# Mutating a minibinder against a thiosulfate:glutathione sulfurtransferase

The target is a thiosulfate:glutathione sulfurtransferase from Serrasalmidae, possibly just one domain of it. The site combines a largely hydrophobic N-terminal stretch with a polar patch of glutamates and arginines.

Target sequence: MTVFSALWRISSAIKPFSSIYYYGGVTSGRGLRTSAVKCSEDPAKRDSVVTLEQLKAMLASRNIQLFDVRNPEEFQAGHIPTAVNIPLKQLEESLQLPPKAFERRFQVKVPKKEDENIVFHCQTGRRSLTALEIALRLGFSRACHYAGGYSEWAEKEKQ

The starting binder is a 64-residue design with two helices: SEEARKALLKEGKNLRVNLKGQIQDYEEDYAEVSSGIEKASYKYSIMLLKAMLKLTEMMIKELQ

In silico complex, binder last:
């Protein structure tokens, strides 16, 4: 084990106390709304957050369109299997490309608005929550995000 | 050896990238949370990650 791999494991354990992902199912406009009481949840909003176990099941069945919205350097440093990198800054324009242009750029077909297997993720869940908001606004009404992000994925893969 | 140094350098550069991404995410969350406890927790976490980033950058410089 190198010093850098040890530092990586330590950094993965640094997790602030936060309620943000509790509120991440439905937002409007910029930022998160605080309209929901922390202890109250809409069952439909829970369907927009994918757990690690659900992500693994979707990967195993090959029933997933997984988009990593991190920067290209982050993606090159390591990514979840089958993930396609669409950096957050490019996401809104990319999802509005003609289907053939999207396929040429990303090597996969553009997701359909009705698809139920669209999952966004990033490093810790913040950028993927923004990605989910963008996708919902564009009509991808069944899109979800993996809030645990690459930080959780990489940690669990190393045990 | 030269191969070992280059492999270690690559690993350090990858860690640097991931630390910067983690810091970016937590700084955006810090701007969003309103609770004093949550703000303090984010500030502490960001401070630790920035210290690790600085250490990583120093080690990269030594390997170059």
């Amino acid at each position: 084990m190198t010093v850098f791999s040890a530092l990586w494991r330590i950094s993965s354990a640094i997790k602030p106390f936060s309620s943000i992902y509790y509120y991440g199912g439905v937002t409007s406009g910029r930022g998160l709304r605080t309209s929901a009481v922390k202890c109250s949840e809409d069952p439909a909003k829970r369907d927009s957050v994918v757990t690690l176990e659900q992500l693994k099941a979707m990967l195993a069945s090959r029933n997933i369109q997984l988009f990593d919205v991190r920067n290209p350097e982050e993606f090159q440093a390591g990514h979840i299997p089958t993930a396609v990198n669409i950096p957050l800054k490019q996401l809104e324009e990319s999802l509005q490309l003609p289907p053939k242009a999207f396929e040429r750029r990303f090597q996969v077909k553009v997701p359909k608005k009705e698809d139920e297997n669209i999952v966004f993720h990033c490093q810790t869940g913040r950028r993927s929550l923004t990605a989910l908001e963008i996708a919902l606004r564009l009509g991808f009404s069944r899109a979800c995000h993996y809030a645990g992000g690459y930080s959780e994925w990489a940690e669990k893969e190393k045990q | 050896s030269e191969e070992a140094r280059k492999a270690l350098l690559k690993e350090g550069k990858n860690l640097r990238v991931n630390l910067k991404g983690q810091i970016q995410d937590y700084e955006e969350d810090y701007a969003e949370v309103s609770s004093g406890i949550e703000k303090a927790s984010y500030k502490y976490s960001i401070m630790l990650l920035k210290a690790m980033l600085k250490l990583t950058e120093m080690m990269i410089k030594e390997l170059q």

All structures and binding changes here are computed, with nothing measured at the bench. Each design is compared with the parent sequence, meaning the best one so far.

## 1. L49Y

Predicted binding deteriorates after L49Y. Leu49, in the binder's second helix, packs against target Ser11 and Ile14. Tyrosine hydrogen-bonds to both backbones but stops packing on Ile14, while binder Gln22 and Tyr26 lose their own bonds to those backbones. The larger, polar ring probably displaces interactions that were already useful.

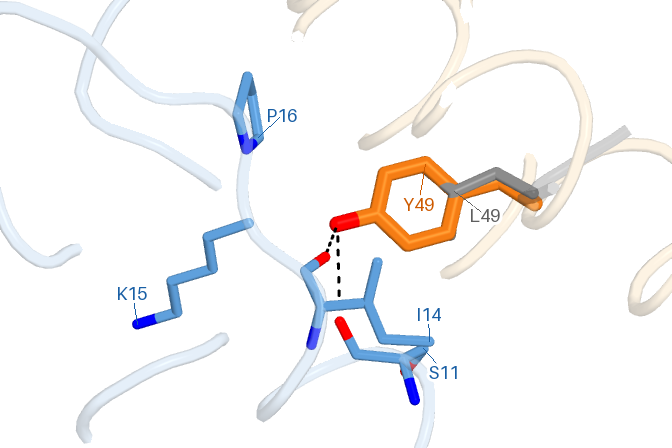
L49Y beside target Ser11, Ile14, Lys15 and Pro16, with the old side chain gray, the new one orange and target residues blue. Here and below, any dashes link polar atoms that lie close in one sampled model; the discussion ignores those that don't recur across predictions.

## 2. G12N/L63V

For the G12N/L63V variant, predicted affinity falls. Position 12, in the first helix, only grazes target Phe4 either way. Near the binder's C-terminus, Leu63 rests on Phe4, a contact the shorter valine gives up. Binder Leu8 and Glu11 also let go of target Thr2. Lost packing is a plausible cause, though the two mutations cannot be separated.

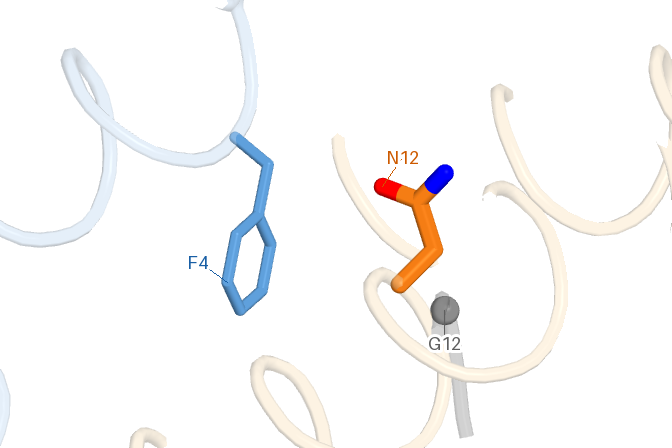
G12N next to target Phe4.

## 3. Y42F

Introducing Y42F leaves predicted affinity about unchanged. Tyr42, in the second helix, packs on target Pro16 and Ser18 and hydrogen-bonds to the latter. Phenylalanine keeps the packing without the bond, so the hydroxyl looks dispensable. The parent retains tyrosine.

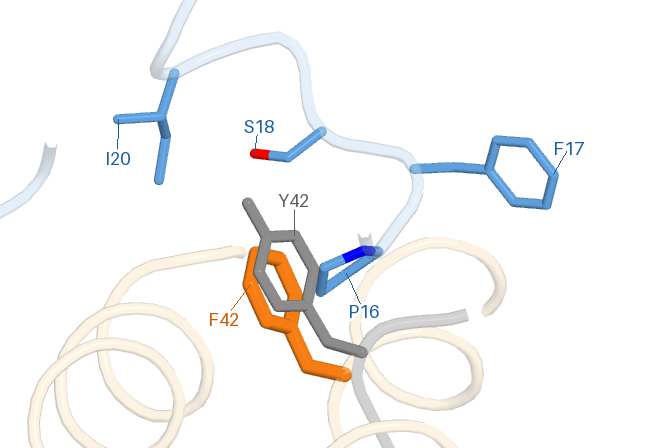
Y42F with target Pro16, Phe17, Ser18 and Ile20.

## 4. V17L/E38K

Compared with the parent, V17L/E38K shows a predicted loss of affinity. In the first helix, Val17 touches target Glu73 and Glu74, whereas leucine reaches only Glu73. In the second, Glu38 packs on target Phe17 and Ser18 and hydrogen-bonds to Ser19. Lysine cannot accept hydrogen bonds as a carboxylate does, and it merely brushes Ser18. Either mutation could be responsible.

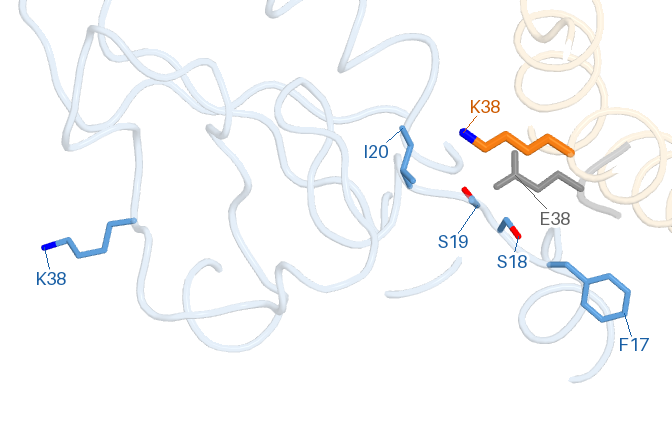
E38K with the target's Phe17, Ser18, Ser19, Ile20 and Lys38.

## 5. V33A

Binding is predicted to remain comparable after V33A. Val33, in the loop between the binder's helices, leans on target Ile20, while alanine makes no lasting contact. Binder Glu38 also loses its bonds to target Ser19, suggesting that these edge contacts are not essential. Valine stays.

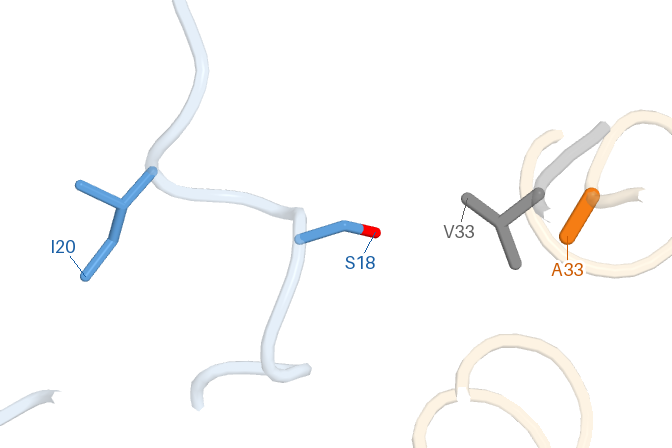
V33A near target Ser18 and Ile20.

## 6. E11Q/D25W

With E11Q/D25W, predicted affinity falls sharply. Both positions are in the first helix. Glu11 hydrogen-bonds to target Thr2 and packs on Phe4, while Asp25 hydrogen-bonds to target Thr124 and forms a salt bridge with Arg127. The variant has no reliable modelled pose, so its contacts cannot be read. A bulky indole in place of a well-paired carboxylate is the likelier culprit, but neither mutation is tested alone.

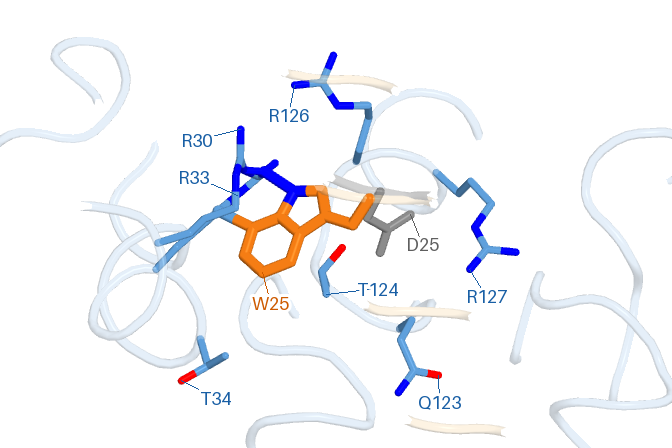
D25W with target residues including Gln123, Thr124, Arg126 and Arg127.

## 7. D29A

Introducing D29A greatly increases predicted affinity. Asp29, late in the first helix, touches target Ile20 and forms a salt bridge with Arg126. Alanine keeps only packing on Arg126, but new contacts appear along the helix: binder Asn18 meets target Gln123, the Gly21 backbone hydrogen-bonds to target Arg127, and Gln24 packs on that arginine.

A small, helix-favoring residue may let this segment seat better, which would outweigh the lost salt bridge. D29A joins the parent sequence.

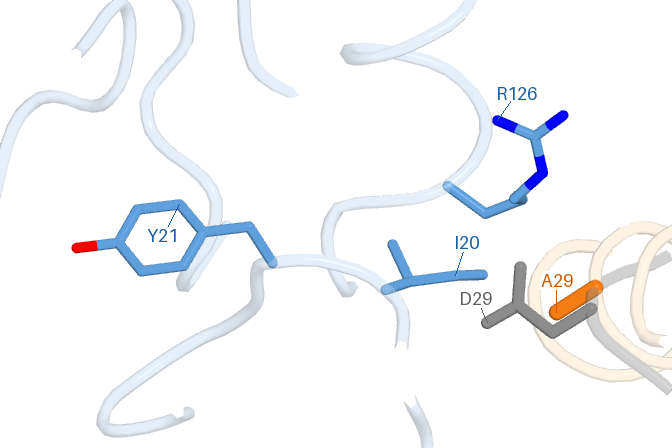
D29A with target Ile20, Tyr21 and Arg126.

## 8. Q24E

Relative to the new parent, Q24E shows a predicted loss of affinity. Gln24, in the first helix, hydrogen-bonds to target Asn71 and Arg127. Glutamate keeps the Asn71 bond and forms a salt bridge with Arg127, but also brings negative charge close to target Glu74. That repulsion may cost more than the ion pair earns.

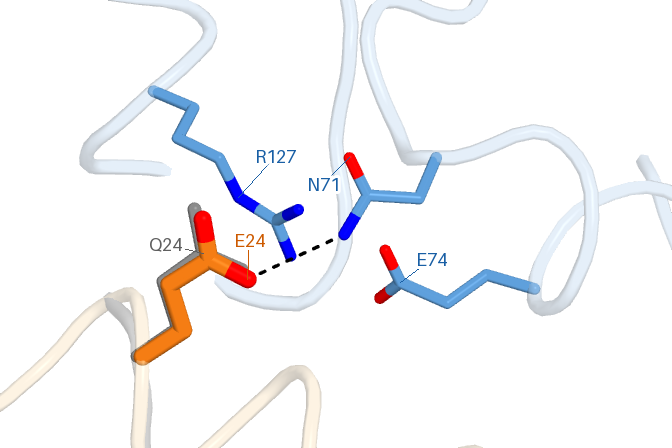
Q24E among target Asn71, Glu74 and Arg127.

## 9. E28D

Predicted binding remains comparable after E28D. Either acid at this first-helix position only skims target Arg126 and Arg127, so side-chain length seems to matter little. Glutamate is kept.

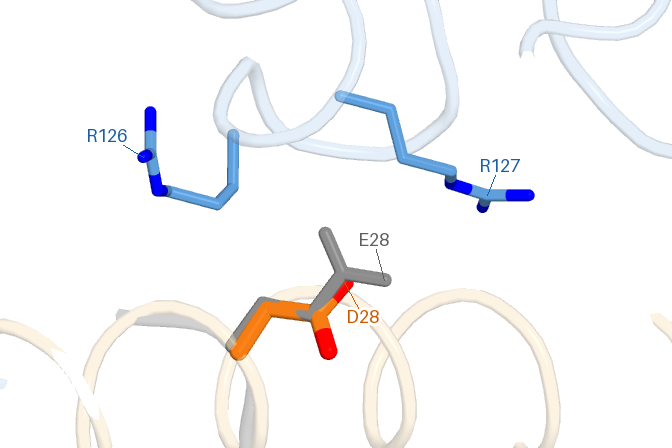
E28D near target Arg126 and Arg127.

## 10. V17H

For the V17H variant, predicted affinity drops steeply. In the current parent, Val17 packs against target Glu73, Glu74 and Ala77. Histidine loses the Glu74 contact. A flat, polar ring may fit here less well than a compact aliphatic group, although one missing contact hardly explains so large a drop.

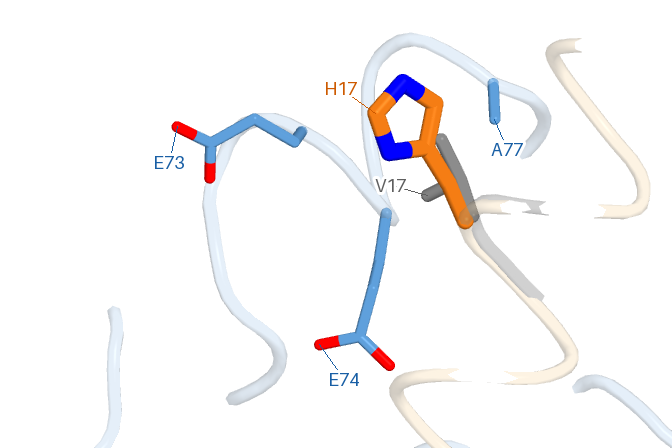
V17H against target Glu73, Glu74 and Ala77.

## 11. Q24D/M52Q

Introducing Q24D/M52Q strongly decreases predicted affinity. Gln24 normally bonds to target Asn71 and Arg127, and Met52, in the second helix, packs on target Leu7, Ile10 and Ser11. No trustworthy pose emerges for the variant. Aspartate could repeat the charge problem near target Glu74, and glutamine puts a polar amide against hydrophobic side chains, but their shares are unknown.

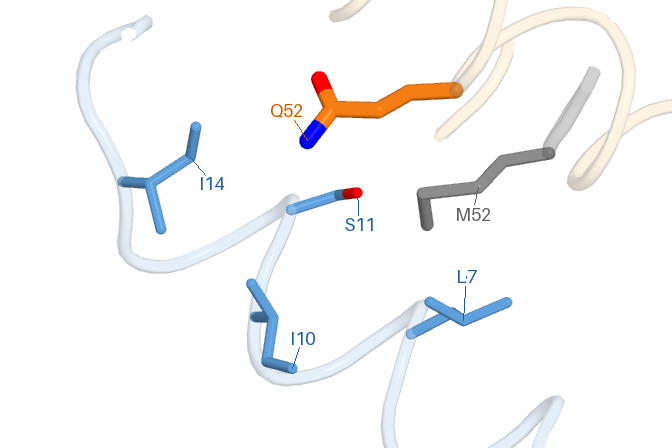
M52Q with target Leu7, Ile10, Ser11 and Ile14.

## 12. L15F

Compared with the parent, L15F shows a predicted gain in affinity. Leu15, in the first helix, sits against target Phe4, Leu7 and Trp8. Phenylalanine keeps all three and also reaches Ser11. The ring probably fills this aromatic-lined surface more fully, even though binder Leu55 and Thr56 lose their contacts with Leu7 and Phe4, respectively. L15F is carried forward alongside D29A.

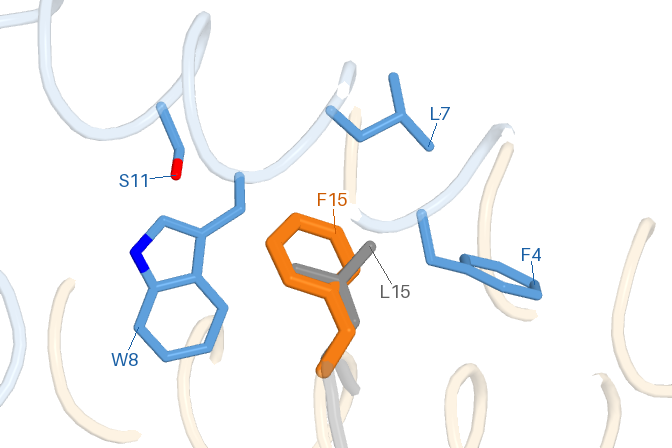
L15F with target Phe4, Leu7, Trp8 and Ser11.

## 13. Q24E

Predicted binding deteriorates when Q24E is made in the Phe15 parent. Glutamate again pairs with target Arg127 while sitting close to Glu74, and this time glutamine's hydrogen bond to Asn71 is lost too. The repeat supports the idea that a neutral amide suits this spot between opposite charges.

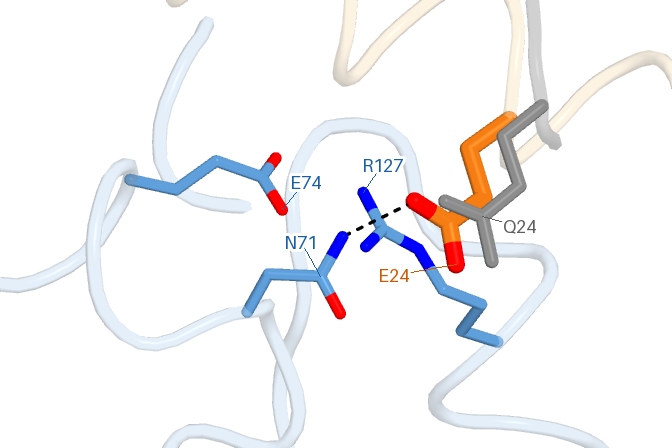
Q24E with target Asn71, Glu74 and Arg127.

## 14. V17I

For the V17I variant, predicted affinity stays level. Isoleucine gives up valine's contact with target Glu73 but keeps Glu74 and Ala77. Both residues are aliphatic and β-branched, which may be what this position prefers. The parent keeps valine.

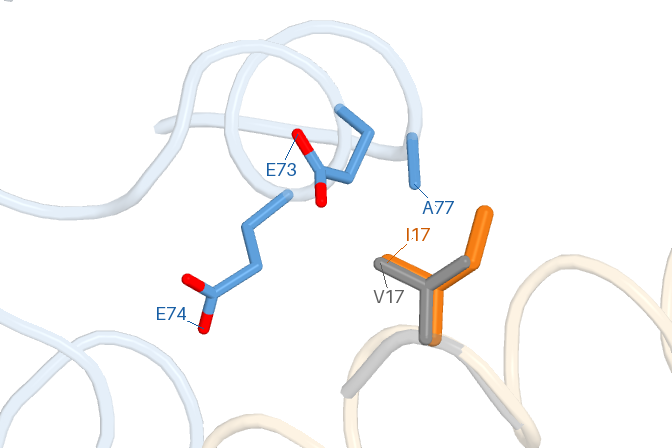
V17I against target Glu73, Glu74 and Ala77.

## 15. E28R

Introducing E28R decreases predicted affinity. Where glutamate only skims target Arg126 and Arg127, arginine packs on Arg126. The added contact places a positive charge beside two others, a likely reason why this swap is costly while aspartate is tolerated.

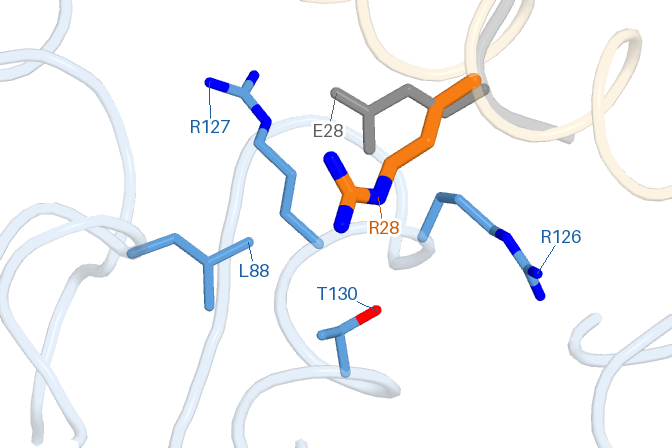
E28R with target Leu88, Arg126, Arg127 and Thr130.

## 16. N14I/M52I

Against the parent, N14I/M52I shows a predicted gain in affinity. In the first helix, Asn14 packs on target Ala77, which isoleucine only grazes. At position 52, isoleucine keeps target Ser11 but drops methionine's contacts with Leu7 and Ile10. Binder Thr56 regains target Phe4, while Asn18 loses a hydrogen bond to target Arg70. These contacts do not explain the gain, and neither mutation can be credited alone. Both are kept.

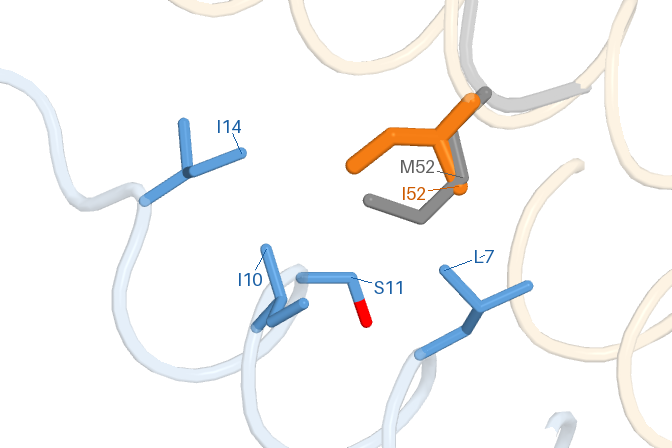
M52I with target Leu7, Ile10, Ser11 and Ile14.

## The final design

The best design carries N14I/L15F/D29A/M52I. It has a confidently modelled interface and is predicted to bind far better than the starting binder.

Final sequence: SEEARKALLKEGKIFRVNLKGQIQDYEEAYAEVSSGIEKASYKYSIMLLKAILKLTEMMIKELQ

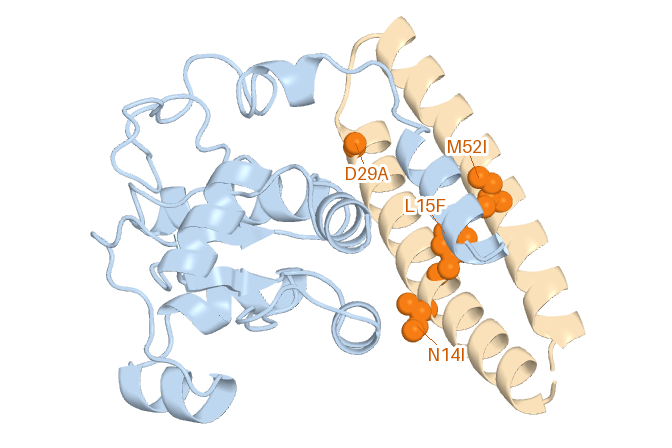
The whole final complex, with the target pale blue, the binder pale orange and the side chains that differ from the start as orange spheres.

## What this target wants

Against the target's N-terminal stretch, the predictions favor hydrophobic packing. Binder Phe15 covers target Phe4, Leu7 and Trp8, with Leu8, Met59 and Leu63 also gathered around Phe4. Leucine is preferred to tyrosine at binder position 49, and position 52 probably needs to stay nonpolar. At position 42, either tyrosine or phenylalanine serves against target Pro16 and Ser18.

At the polar patch, the predictions favor valine or isoleucine at binder position 17, neutral glutamine at 24, an acid at 28 and alanine at 29. Asp25 looks worth preserving for its bonds to target Thr124 and Arg127, though it is only ever mutated as part of a pair.

The predictions argue against histidine at 17, negative charge at 24, arginine at 28 and probably bulk at 25. A salt bridge alone is a poor guide here: predicted binding improves when the one at position 29 is removed and worsens when one is added at 24.